Design review of an antibody Fv against antihemorrhagic factor cHLP-A

The target was a cystatin fetuin-A-type domain of antihemorrhagic factor cHLP-A, from the pit viper Gloydius brevicauda. The site spanned a helix, several strands and their loops, with hydrophobic side chains bordered by charged ones. All structures and binding outcomes here were computed, not measured.

Target sequence: QLGPNMDCNTKGTKDWADIGVRYINEHKLDGYKNALNIIKIFRLLPSDGRSVIVHFKLNLLETKCHVLDPTPVENCAVRQQHNHAVEMDCNVRIIHDIATFEDEVFVKCK

Starting Fv: VH: QVQLVQSGAEVKKPGASVKVSCKASGYIFYKLPINWMRQAPGQGLEWMGWIYGGFDATTYADKFQGRVTFTLDTSISTAYMELSRLRSDDTAVYYCARMEKLEKAVVPFYWGQGTLVTVSS VL: DVVMTQSPLSLPVTLGQPASISCRSSQSVLDSKGNNFLHWYLQKPGQSPQLLIYLASNRASGVPDRFSGSGSGTDFTLKISRVEAEDVGVYYCMQQLQSPNTFGQGTKLEIK

Computed backbone of the complex, before any changes:
């Protein structure tokens, strides 16, 4: 069951979204890095009290930086096709263990 | 240096509510959980739960579920614990404790000075 | 709930002598990665608790090396090699593997 929708524009929310974006880019074998455009959904999910479980829906824009380029994605220009940015939507779930601050990240993009 | 300064002692009647504040010095307030514990006079420590900054993520020990609420005001780096429908056995010193990231663990580390709440008729 | 049982509950010690405190949990506090989520706190008279040992055996910053922790799973021990006057207080073990987090009853260390 999804928790209540949270304010998507706070700095804390962006820090969590950046974890998801980093995971997405680090797990691409080829192609271009994706930059965060919009946090569409941020929700807390029920857990058993040791973890925080968060769910995002993110809109991302493909950049001109290849995934092997060491340039931080925030410094990468947005790539254009036919005068439009190339978009990708991803569902991200992070299980954040409060006792270790270790994260388990699950991503499904389309 | 992190310091947690709690509000002053309170005397309450049964059935009332109390709200204890815990002000943290430091500008990374929302990134580490705040725990709440209590200690009845002459007794041991009892964990009440935690709140994780900015997200209103909370966990309450079952014993307090329905009577306790943790909140944060990140603009003034202050955590609050409110306990309702007070009973005489809620008389205790209440502590806030901020967790700290240590090697391989995040552990309650910085403790407030404690707030005595006395519930008597 | 995980029940934490300390022994002894009262521990009179002569200055300079060793002390040992036992903590047993009703369920293992060892996680899947091999870490024991068992911590030791000292509450000196009139003070808030302070962390001594985390993850069973690691001393917190500033804690003298006369304090050591050991054990795994359900059985844990805190040792003080030579008790000093400033060691007086109540010692608590705490498990952080499961919610609710739970404390032992406390061991009151006194100089006799």
């Amino acid at each position: 069951q999804l928790g209540p929708n949270m304010d998507c524009n706070t700095k804390g929310t962006k820090d969590w979204a950046d974890i998801g974006v980093r995971y997405i880019n680090e797990h691409k074998l080829d192609g271009y890095k994706n930059a965060l455009n919009i946090i569409k959904i941020f929700r807390l999910l029920p857990s058993d009290g040791r973890s925080v479980i968060v769910h995002f829906k993110l809109n991302l824009l493909e950049t001109k930086c290849h995934v092997l380029d060491p340039t931080p994605v925030e410094n990468c220009a947005v790539r254009q096709q036919h005068n439009h940015a190339v978009e990708m939507d991803c569902n991200v779930r992070i299980i954040h263990d409060i006792a270790t601050f270790e994260d388990e990240v699950f991503v499904k993009c389309k | 240096q992190v310091q947690l300064v709690q509000s002053g002692a309170e005397v309450k009647k049964p059935g009332a509510s109390v709200k204890v504040s815990c002000k943290a010095s430091g500008y990374i307030f929302y990134k580490l959980p705040i725990n709440w514990m209590r200690q009845a006079p002459g007794q041991g420590l009892e964990w009440m739960g935690w709140i994780y900054g900015g997200f209103d993520a909370t966990t309450y020990a079952d014993k307090f579920q329905g009577r306790v609420t943790f909140t944060l005001d990140t603009s003034i780096s202050t955590a609050y614990m409110e306990l309702s429908r007070l009973r005489s056995d809620d008389t205790a010193v209440y502590y806030c404790a901020r967790m700290e990231k240590l090697e391989k663990a995040v552990v309650p580390f910085y403790w407030g000075q404690g707030t005595l709440v006395t519930v008597s008729s | 709930d995980v029940v934490m049982t300390q022994s002894p509950l009262s521990l009179p010690v002569t200055l300079g002598q060793p002390a040992s405190i036992s903590c047993r949990s009703s369920q293992s506090v060892l996680d899947s990665k091999g870490n024991n989520f068992l911590h030791w706190y000292l509450q000196k008279p009139g003070q808030s608790p302070q962390l001594l040992i985390y993850l069973a055996s690691n001393r917190a910053s500033g804690v003298p090396d006369r304090f050591s922790g050991s054990g795994s799973g359900t059985d844990f021990t805190l040792k003080i090699s030579r008790v000093e006057a400033e060691d007086v207080g109540v010692y608590y073990c705490m498990q952080q593997l499961q919610s609710p987090n739970t404390f032992g009853q406390g061991t009151k260390l006194e100089i006799k």

H: and L: mark the antibody's heavy and light chains, each numbered sequentially, and unprefixed residues are the target's. At the start, CDR-H2 lay against Trp16, Val52, His96 and Ile98, while CDR-H3 and the light chain met the stretch from Ala99 to Glu102. Each candidate was built on the template, meaning the best design so far.

Candidate 1 combined H:Gly54Tyr and H:Val106Ala. The glycine had no stable contact, while the valine lay against Ala99, Thr100 and Phe101 and shared a backbone hydrogen bond with Ala99. Set against the template, its predicted binding was inferior. H:Tyr54 reached Gly12, Asp15 and Trp16, and H:Ala106 kept the valine's contacts. However, H:Trp50 lost its hold on Gly49 and Ile98, which may have outweighed the gain.

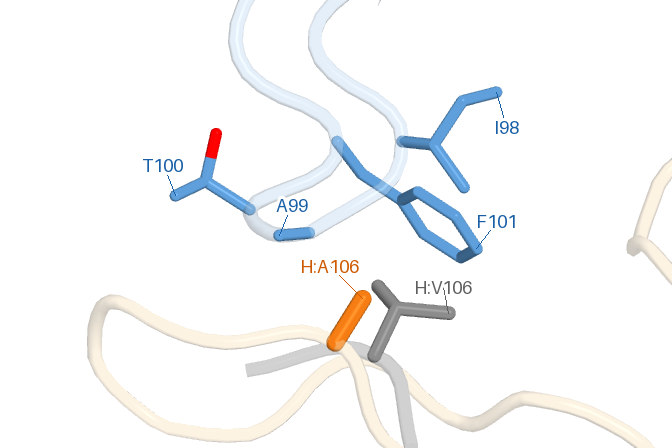
H:Val106Ala beside Ile98 to Phe101, with the old side chain gray, the new one orange and target residues blue. Dashes in these pictures mark polar contacts in a single prediction; the text goes by what most predictions agree on, which may be fewer bonds.

Candidate 2 carried H:Phe29Leu, H:Val106Ala, L:Gln96Met and L:Ser99Tyr. The phenylalanine had no stable contact, the valine and glutamine both met Ala99, and the serine touched Gly49. It was expected to fall short of the template. No reliable pose emerged, so contacts could not explain why.

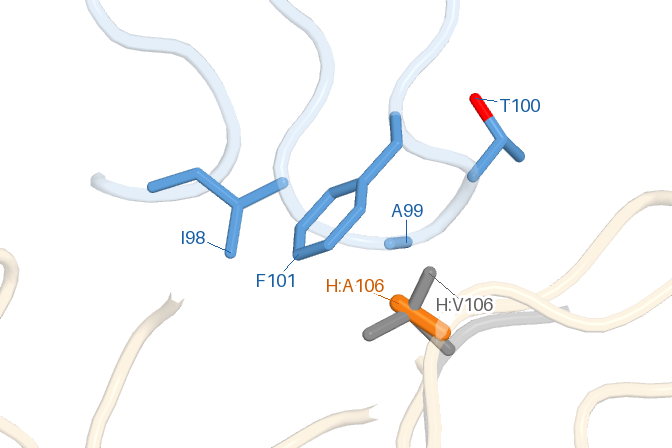
H:Val106Ala with Ile98, Ala99, Thr100 and Phe101.

Candidate 3 joined H:Gly54Tyr and H:Val106Ala to L:Asn35Lys and L:Leu97Val. The asparagine had no lasting contact, and the leucine grazed Arg50. With these replacements, predicted binding improved, and this became the template. H:Tyr54 sat against the helix and hydrogen-bonded to Asp15, and H:Ala106 kept the backbone bond. Salt bridges formed from L:Lys35 to Glu102 and from L:Asp31 to Arg50. Since the heavy-chain pair alone had fared worse, the light-chain pair made the difference, perhaps through better charge pairing.

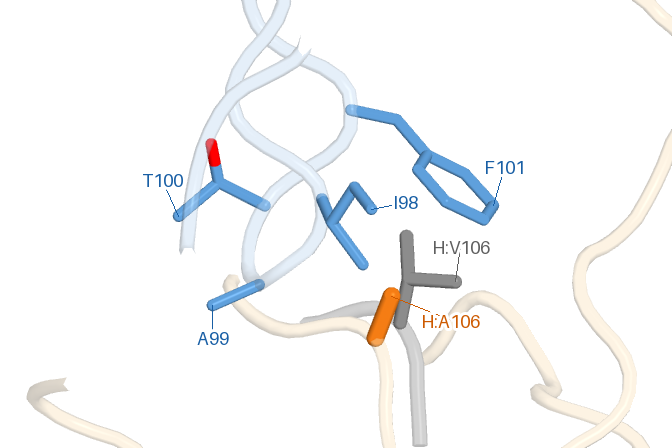
H:Val106Ala and the target stretch from Ile98 to Phe101.

Candidate 4 introduced H:Leu32Tyr and L:Gln96Glu, where the old residues touched Phe101 and Ala99 respectively. Relative to the template, modelled binding improved slightly, and both were carried forward. Each new residue kept the same partner, while L:Lys35 lost its salt bridge. An aromatic ring may suit Phe101, but the contacts did not explain the gain.

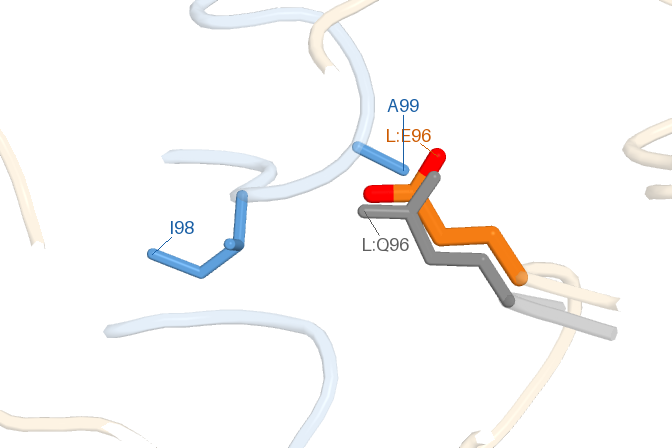
L:Gln96Glu beside Ile98 and Ala99.

Candidate 5 paired H:Gly53Asp with H:Ala106Pro. The glycine brushed Thr10, and the alanine made the backbone bond to Ala99. Predicted affinity was greatly diminished, and no dependable pose was found. Proline has no amide hydrogen and restricts the backbone, so it may have disrupted that bond, although the aspartate could also have strained CDR-H2.

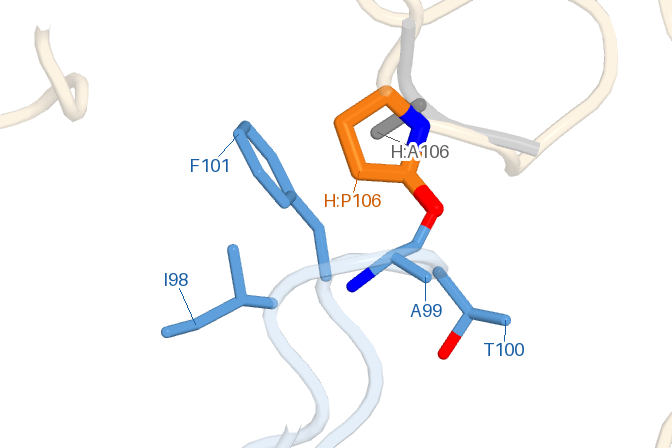
H:Ala106Pro beside Ile98 to Phe101.

Candidate 6 carried H:Phe29Leu, at a position without stable contact, and H:Tyr52Phe, where the tyrosine lay against His96 and Ile98 and hydrogen-bonded to the histidine. In silico, affinity was about unchanged, and the template stayed. H:Phe52 kept the packing without the hydrogen bond, and H:Pro33 gained contact with Ile98, suggesting that the hydroxyl was dispensable.

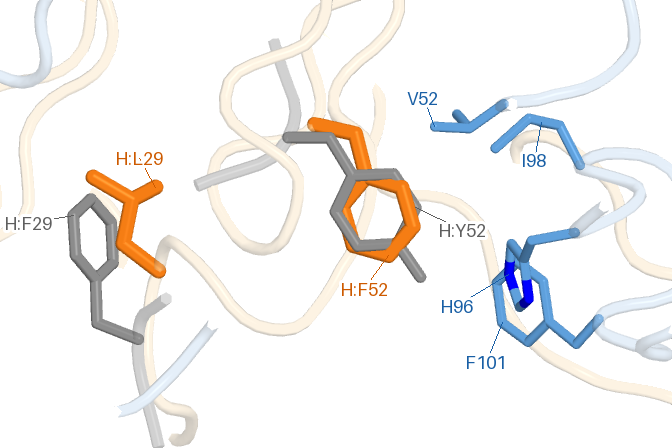
H:Tyr52Phe and H:Phe29Leu, shown with Val52, His96, Ile98 and Phe101.

Candidate 7 made L:Val97Leu and L:Ser99Gln. The valine's backbone bonded to Arg50, and the serine rested on Gly49. Against the template, its computed binding proved inferior. The leucine kept the backbone bond, but the glutamine only skimmed Gly49 and Arg50, and the L:Asp31 salt bridge disappeared. The longer side chains may have fitted this loop less closely.

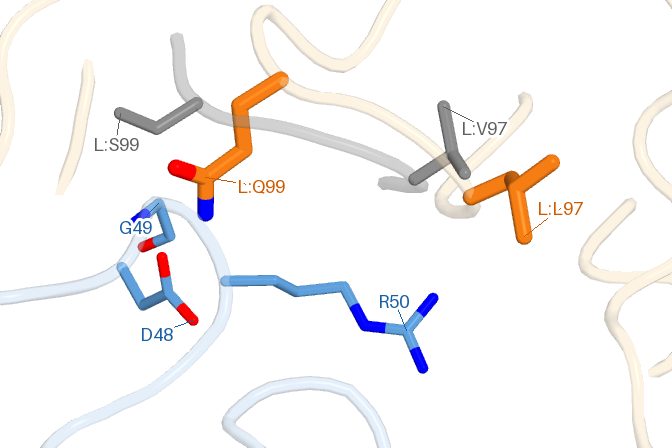
L:Ser99Gln and L:Val97Leu beside Asp48, Gly49 and Arg50.

Candidate 8 combined H:Ala106Tyr and L:Phe37Gln. Both old residues touched Ala99 and Thr100, with the alanine also meeting Phe101 and the phenylalanine Arg50. It was expected to fall far short of the template. The pose was uncertain, but crowding by the tyrosine or loss of the light-chain ring could have unsettled the grip on this loop.

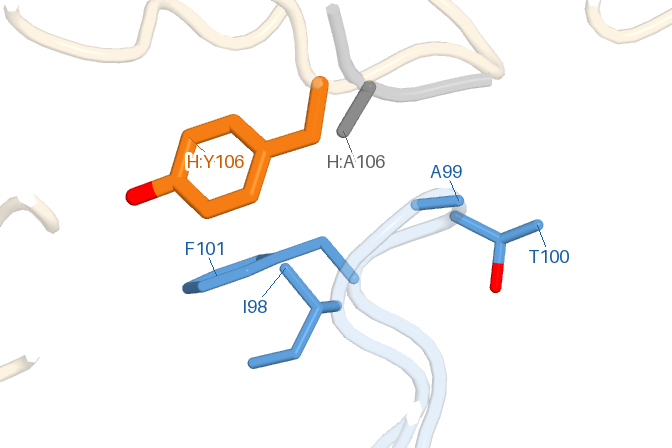
H:Ala106Tyr with Ile98 to Phe101.

Candidate 9 paired H:Tyr52Phe, at the contact with His96 and Ile98, with H:Phe109Leu, which had no steady target partner. With this pair, predicted binding weakened. H:Phe52 kept only Ile98, and H:Leu109 made no lasting contact. Because H:Tyr52Phe had been tolerated in candidate 6, the leucine was the likelier cause, possibly by giving CDR-H3 less support.

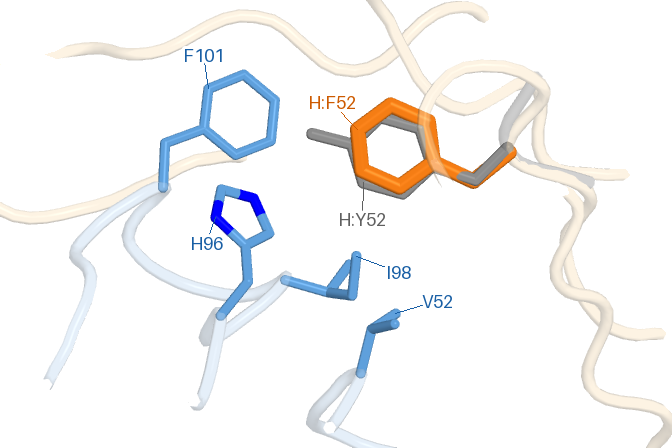
H:Tyr52Phe among Val52, His96, Ile98 and Phe101.

Candidate 10 introduced H:Lys31Asn and H:Pro33Tyr. The lysine formed a salt bridge with Asp15, and the proline touched Phe101. Relative to the template, modelled binding deteriorated sharply, with no trustworthy pose. Either the lost charge or a bulky ring in the proline's place could have been responsible.

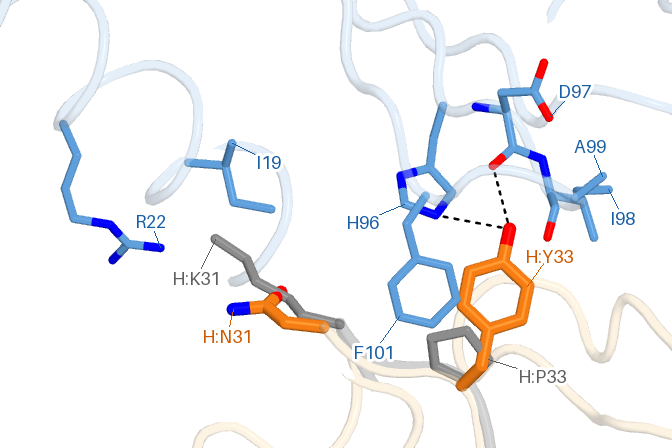
H:Pro33Tyr and H:Lys31Asn with Ile19, Arg22, Ile98 and Phe101, the old binder laid onto the new pose.

Candidate 11 carried H:Ala57Leu and L:Ser99Ala, whose old residues touched Val52 and Gly49 respectively. Predicted affinity was much diminished versus the template. H:Leu57 met Pro46 instead, L:Ala99 had no stable contact, and H:Tyr54 lost its bond to Asp15. The leucine may have displaced CDR-H2, though its effect could not be separated from losing the serine.

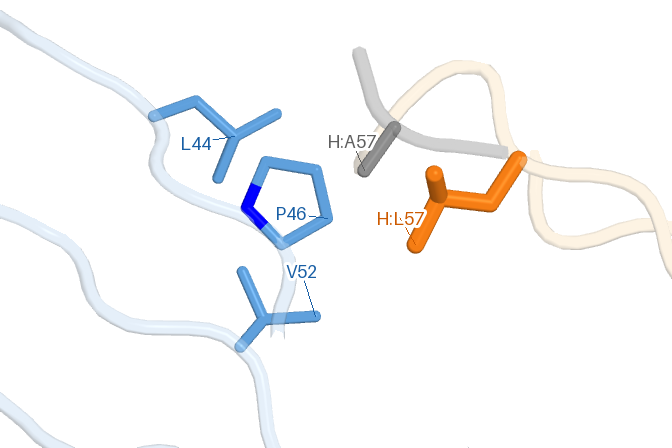
H:Ala57Leu beside Leu44, Pro46 and Val52.

Candidate 12 made H:Ala106Trp and L:Phe37Asn, again replacing residues that lay against Ala99 and Thr100. In silico, affinity dropped steeply, and the complex could not be placed reliably. As in candidate 8, a large ring at one position and a polar amide at the other seemed a poor match for the loop.

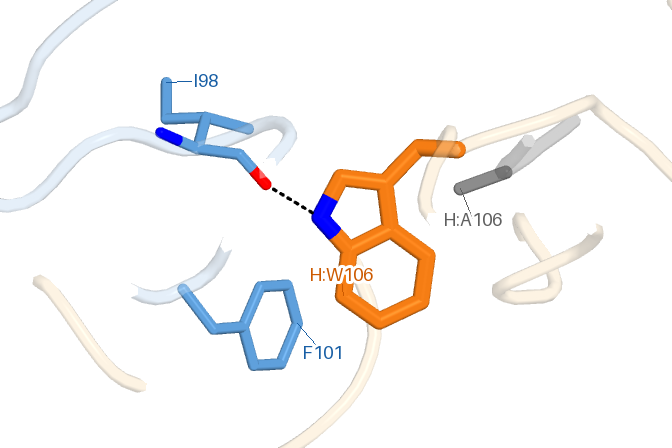
H:Ala106Trp with Ile98 and Phe101, the old binder laid onto the new pose.

Candidate 13 combined H:Tyr30Glu and H:Tyr52Thr. The first tyrosine touched Lys11, and the second His96 and Ile98. Set against the template, its predicted binding was far inferior, and no credible pose emerged. Threonine probably could not fill the ring's space, but the glutamate may have contributed too.

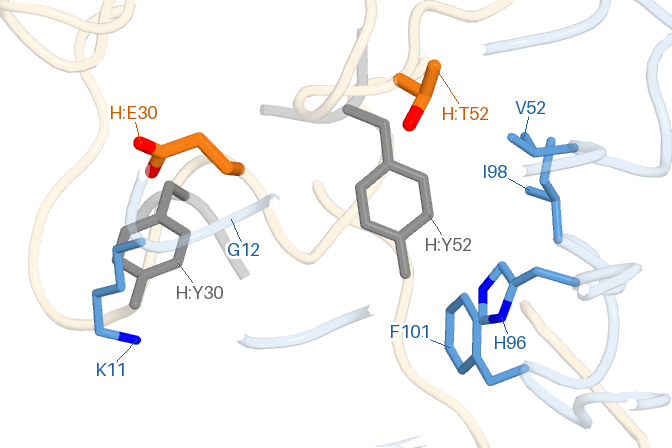
H:Tyr52Thr and H:Tyr30Glu with Lys11, Val52, His96 and Ile98.

Candidate 14 paired H:Tyr52Phe with L:Leu30Val. The tyrosine met His96 and Ile98, while the leucine had no stable contact. It was expected to surpass the template slightly, and replaced it. H:Phe52 touched Trp16 as well as His96 and Ile98, H:Pro33 reached Ile98, and H:Phe55 traded His96 for Phe42. Better hydrophobic packing may have helped. Yet the outcome of H:Tyr52Phe varied with its companion, so L:Val30 may have acted indirectly despite having no steady contact.

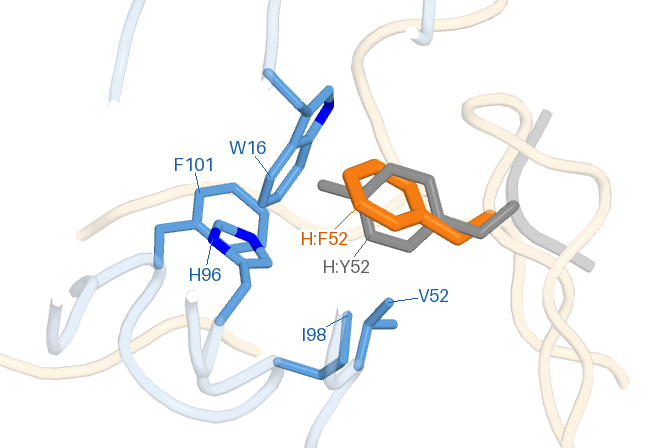
H:Tyr52Phe among Trp16, Val52, His96, Ile98 and Phe101.

Candidate 15 introduced L:Glu96Trp and L:Val97Ile. The glutamate touched Ala99, and the valine's backbone bonded to Arg50. With these, predicted binding weakened. The isoleucine kept that bond and the tryptophan reached Arg50, Ile98 and Ala99, but H:Phe52 lost Trp16 and His96, and H:Phe55 lost Phe42. Added light-chain bulk may have cost heavy-chain packing.

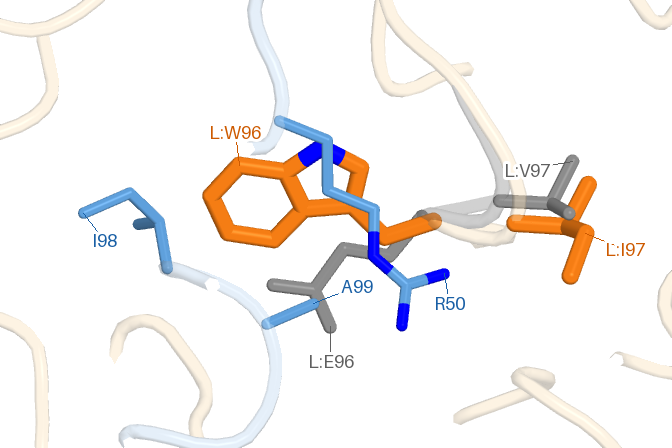
L:Glu96Trp and L:Val97Ile beside Arg50, Ile98 and Ala99.

Candidate 16 carried H:Pro108Leu and L:Glu96Met. The proline had no lasting contact, and the glutamate rested on Ala99. Relative to the template, computed binding deteriorated. The leucine found no stable partner, the methionine only grazed Arg50 and Ala99, and H:Trp50 lost its bond to Gly49. A looser CDR-H3 or the loss of negative charge near Arg50 could have accounted for this.

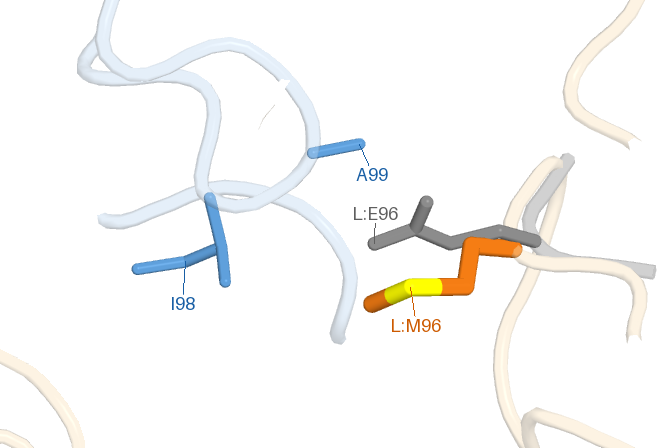
L:Glu96Met beside Ile98 and Ala99.

The best design overall was candidate 14, which carried H:Leu32Tyr, H:Tyr52Phe, H:Gly54Tyr, H:Val106Ala, L:Leu30Val, L:Asn35Lys, L:Gln96Glu and L:Leu97Val. It was predicted to bind far better than the start, with moderate confidence in its modelled interface.

Final Fv: VH: QVQLVQSGAEVKKPGASVKVSCKASGYIFYKYPINWMRQAPGQGLEWMGWIFGYFDATTYADKFQGRVTFTLDTSISTAYMELSRLRSDDTAVYYCARMEKLEKAAVPFYWGQGTLVTVSS VL: DVVMTQSPLSLPVTLGQPASISCRSSQSVVDSKGKNFLHWYLQKPGQSPQLLIYLASNRASGVPDRFSGSGSGTDFTLKISRVEAEDVGVYYCMQEVQSPNTFGQGTKLEIK

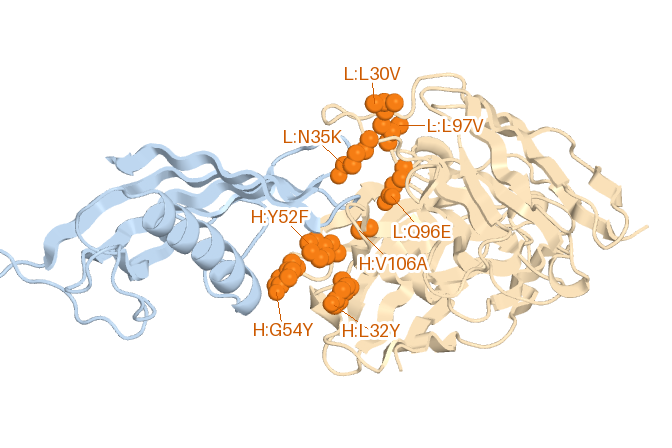
The final complex, with the target pale blue, the binder pale orange and side chains that differ from the start as orange spheres.

The predictions favored an aromatic CDR-H2 over the target's hydrophobic surface: H:Trp50 and H:Phe52 on Ile98, H:Phe55 among Trp16, Phe42 and Leu44, and H:Tyr54 bonded to Asp15. Around Ala99 to Phe101, they favored a small H:Ala106 making the backbone bond, flanked by the rings of H:Tyr32, H:Pro33 and L:Phe37. At the edges, complementary charges paired L:Asp31 with Arg50 and H:Lys101 with Glu102, while L:Glu96, L:Val97 and L:Ser99 met Ala99, Arg50 and Gly49.

The predictions argued against bulk at H:Pro33, H:Ala57 or H:Ala106, proline in place of H:Ala106, and polar, nonaromatic residues at H:Phe52 or L:Phe37. They also disfavored hydrophobic replacements for L:Glu96 and each replacement tried at L:Ser99. All of these arrived with other changes, so the cautions applied most firmly to the combinations tried.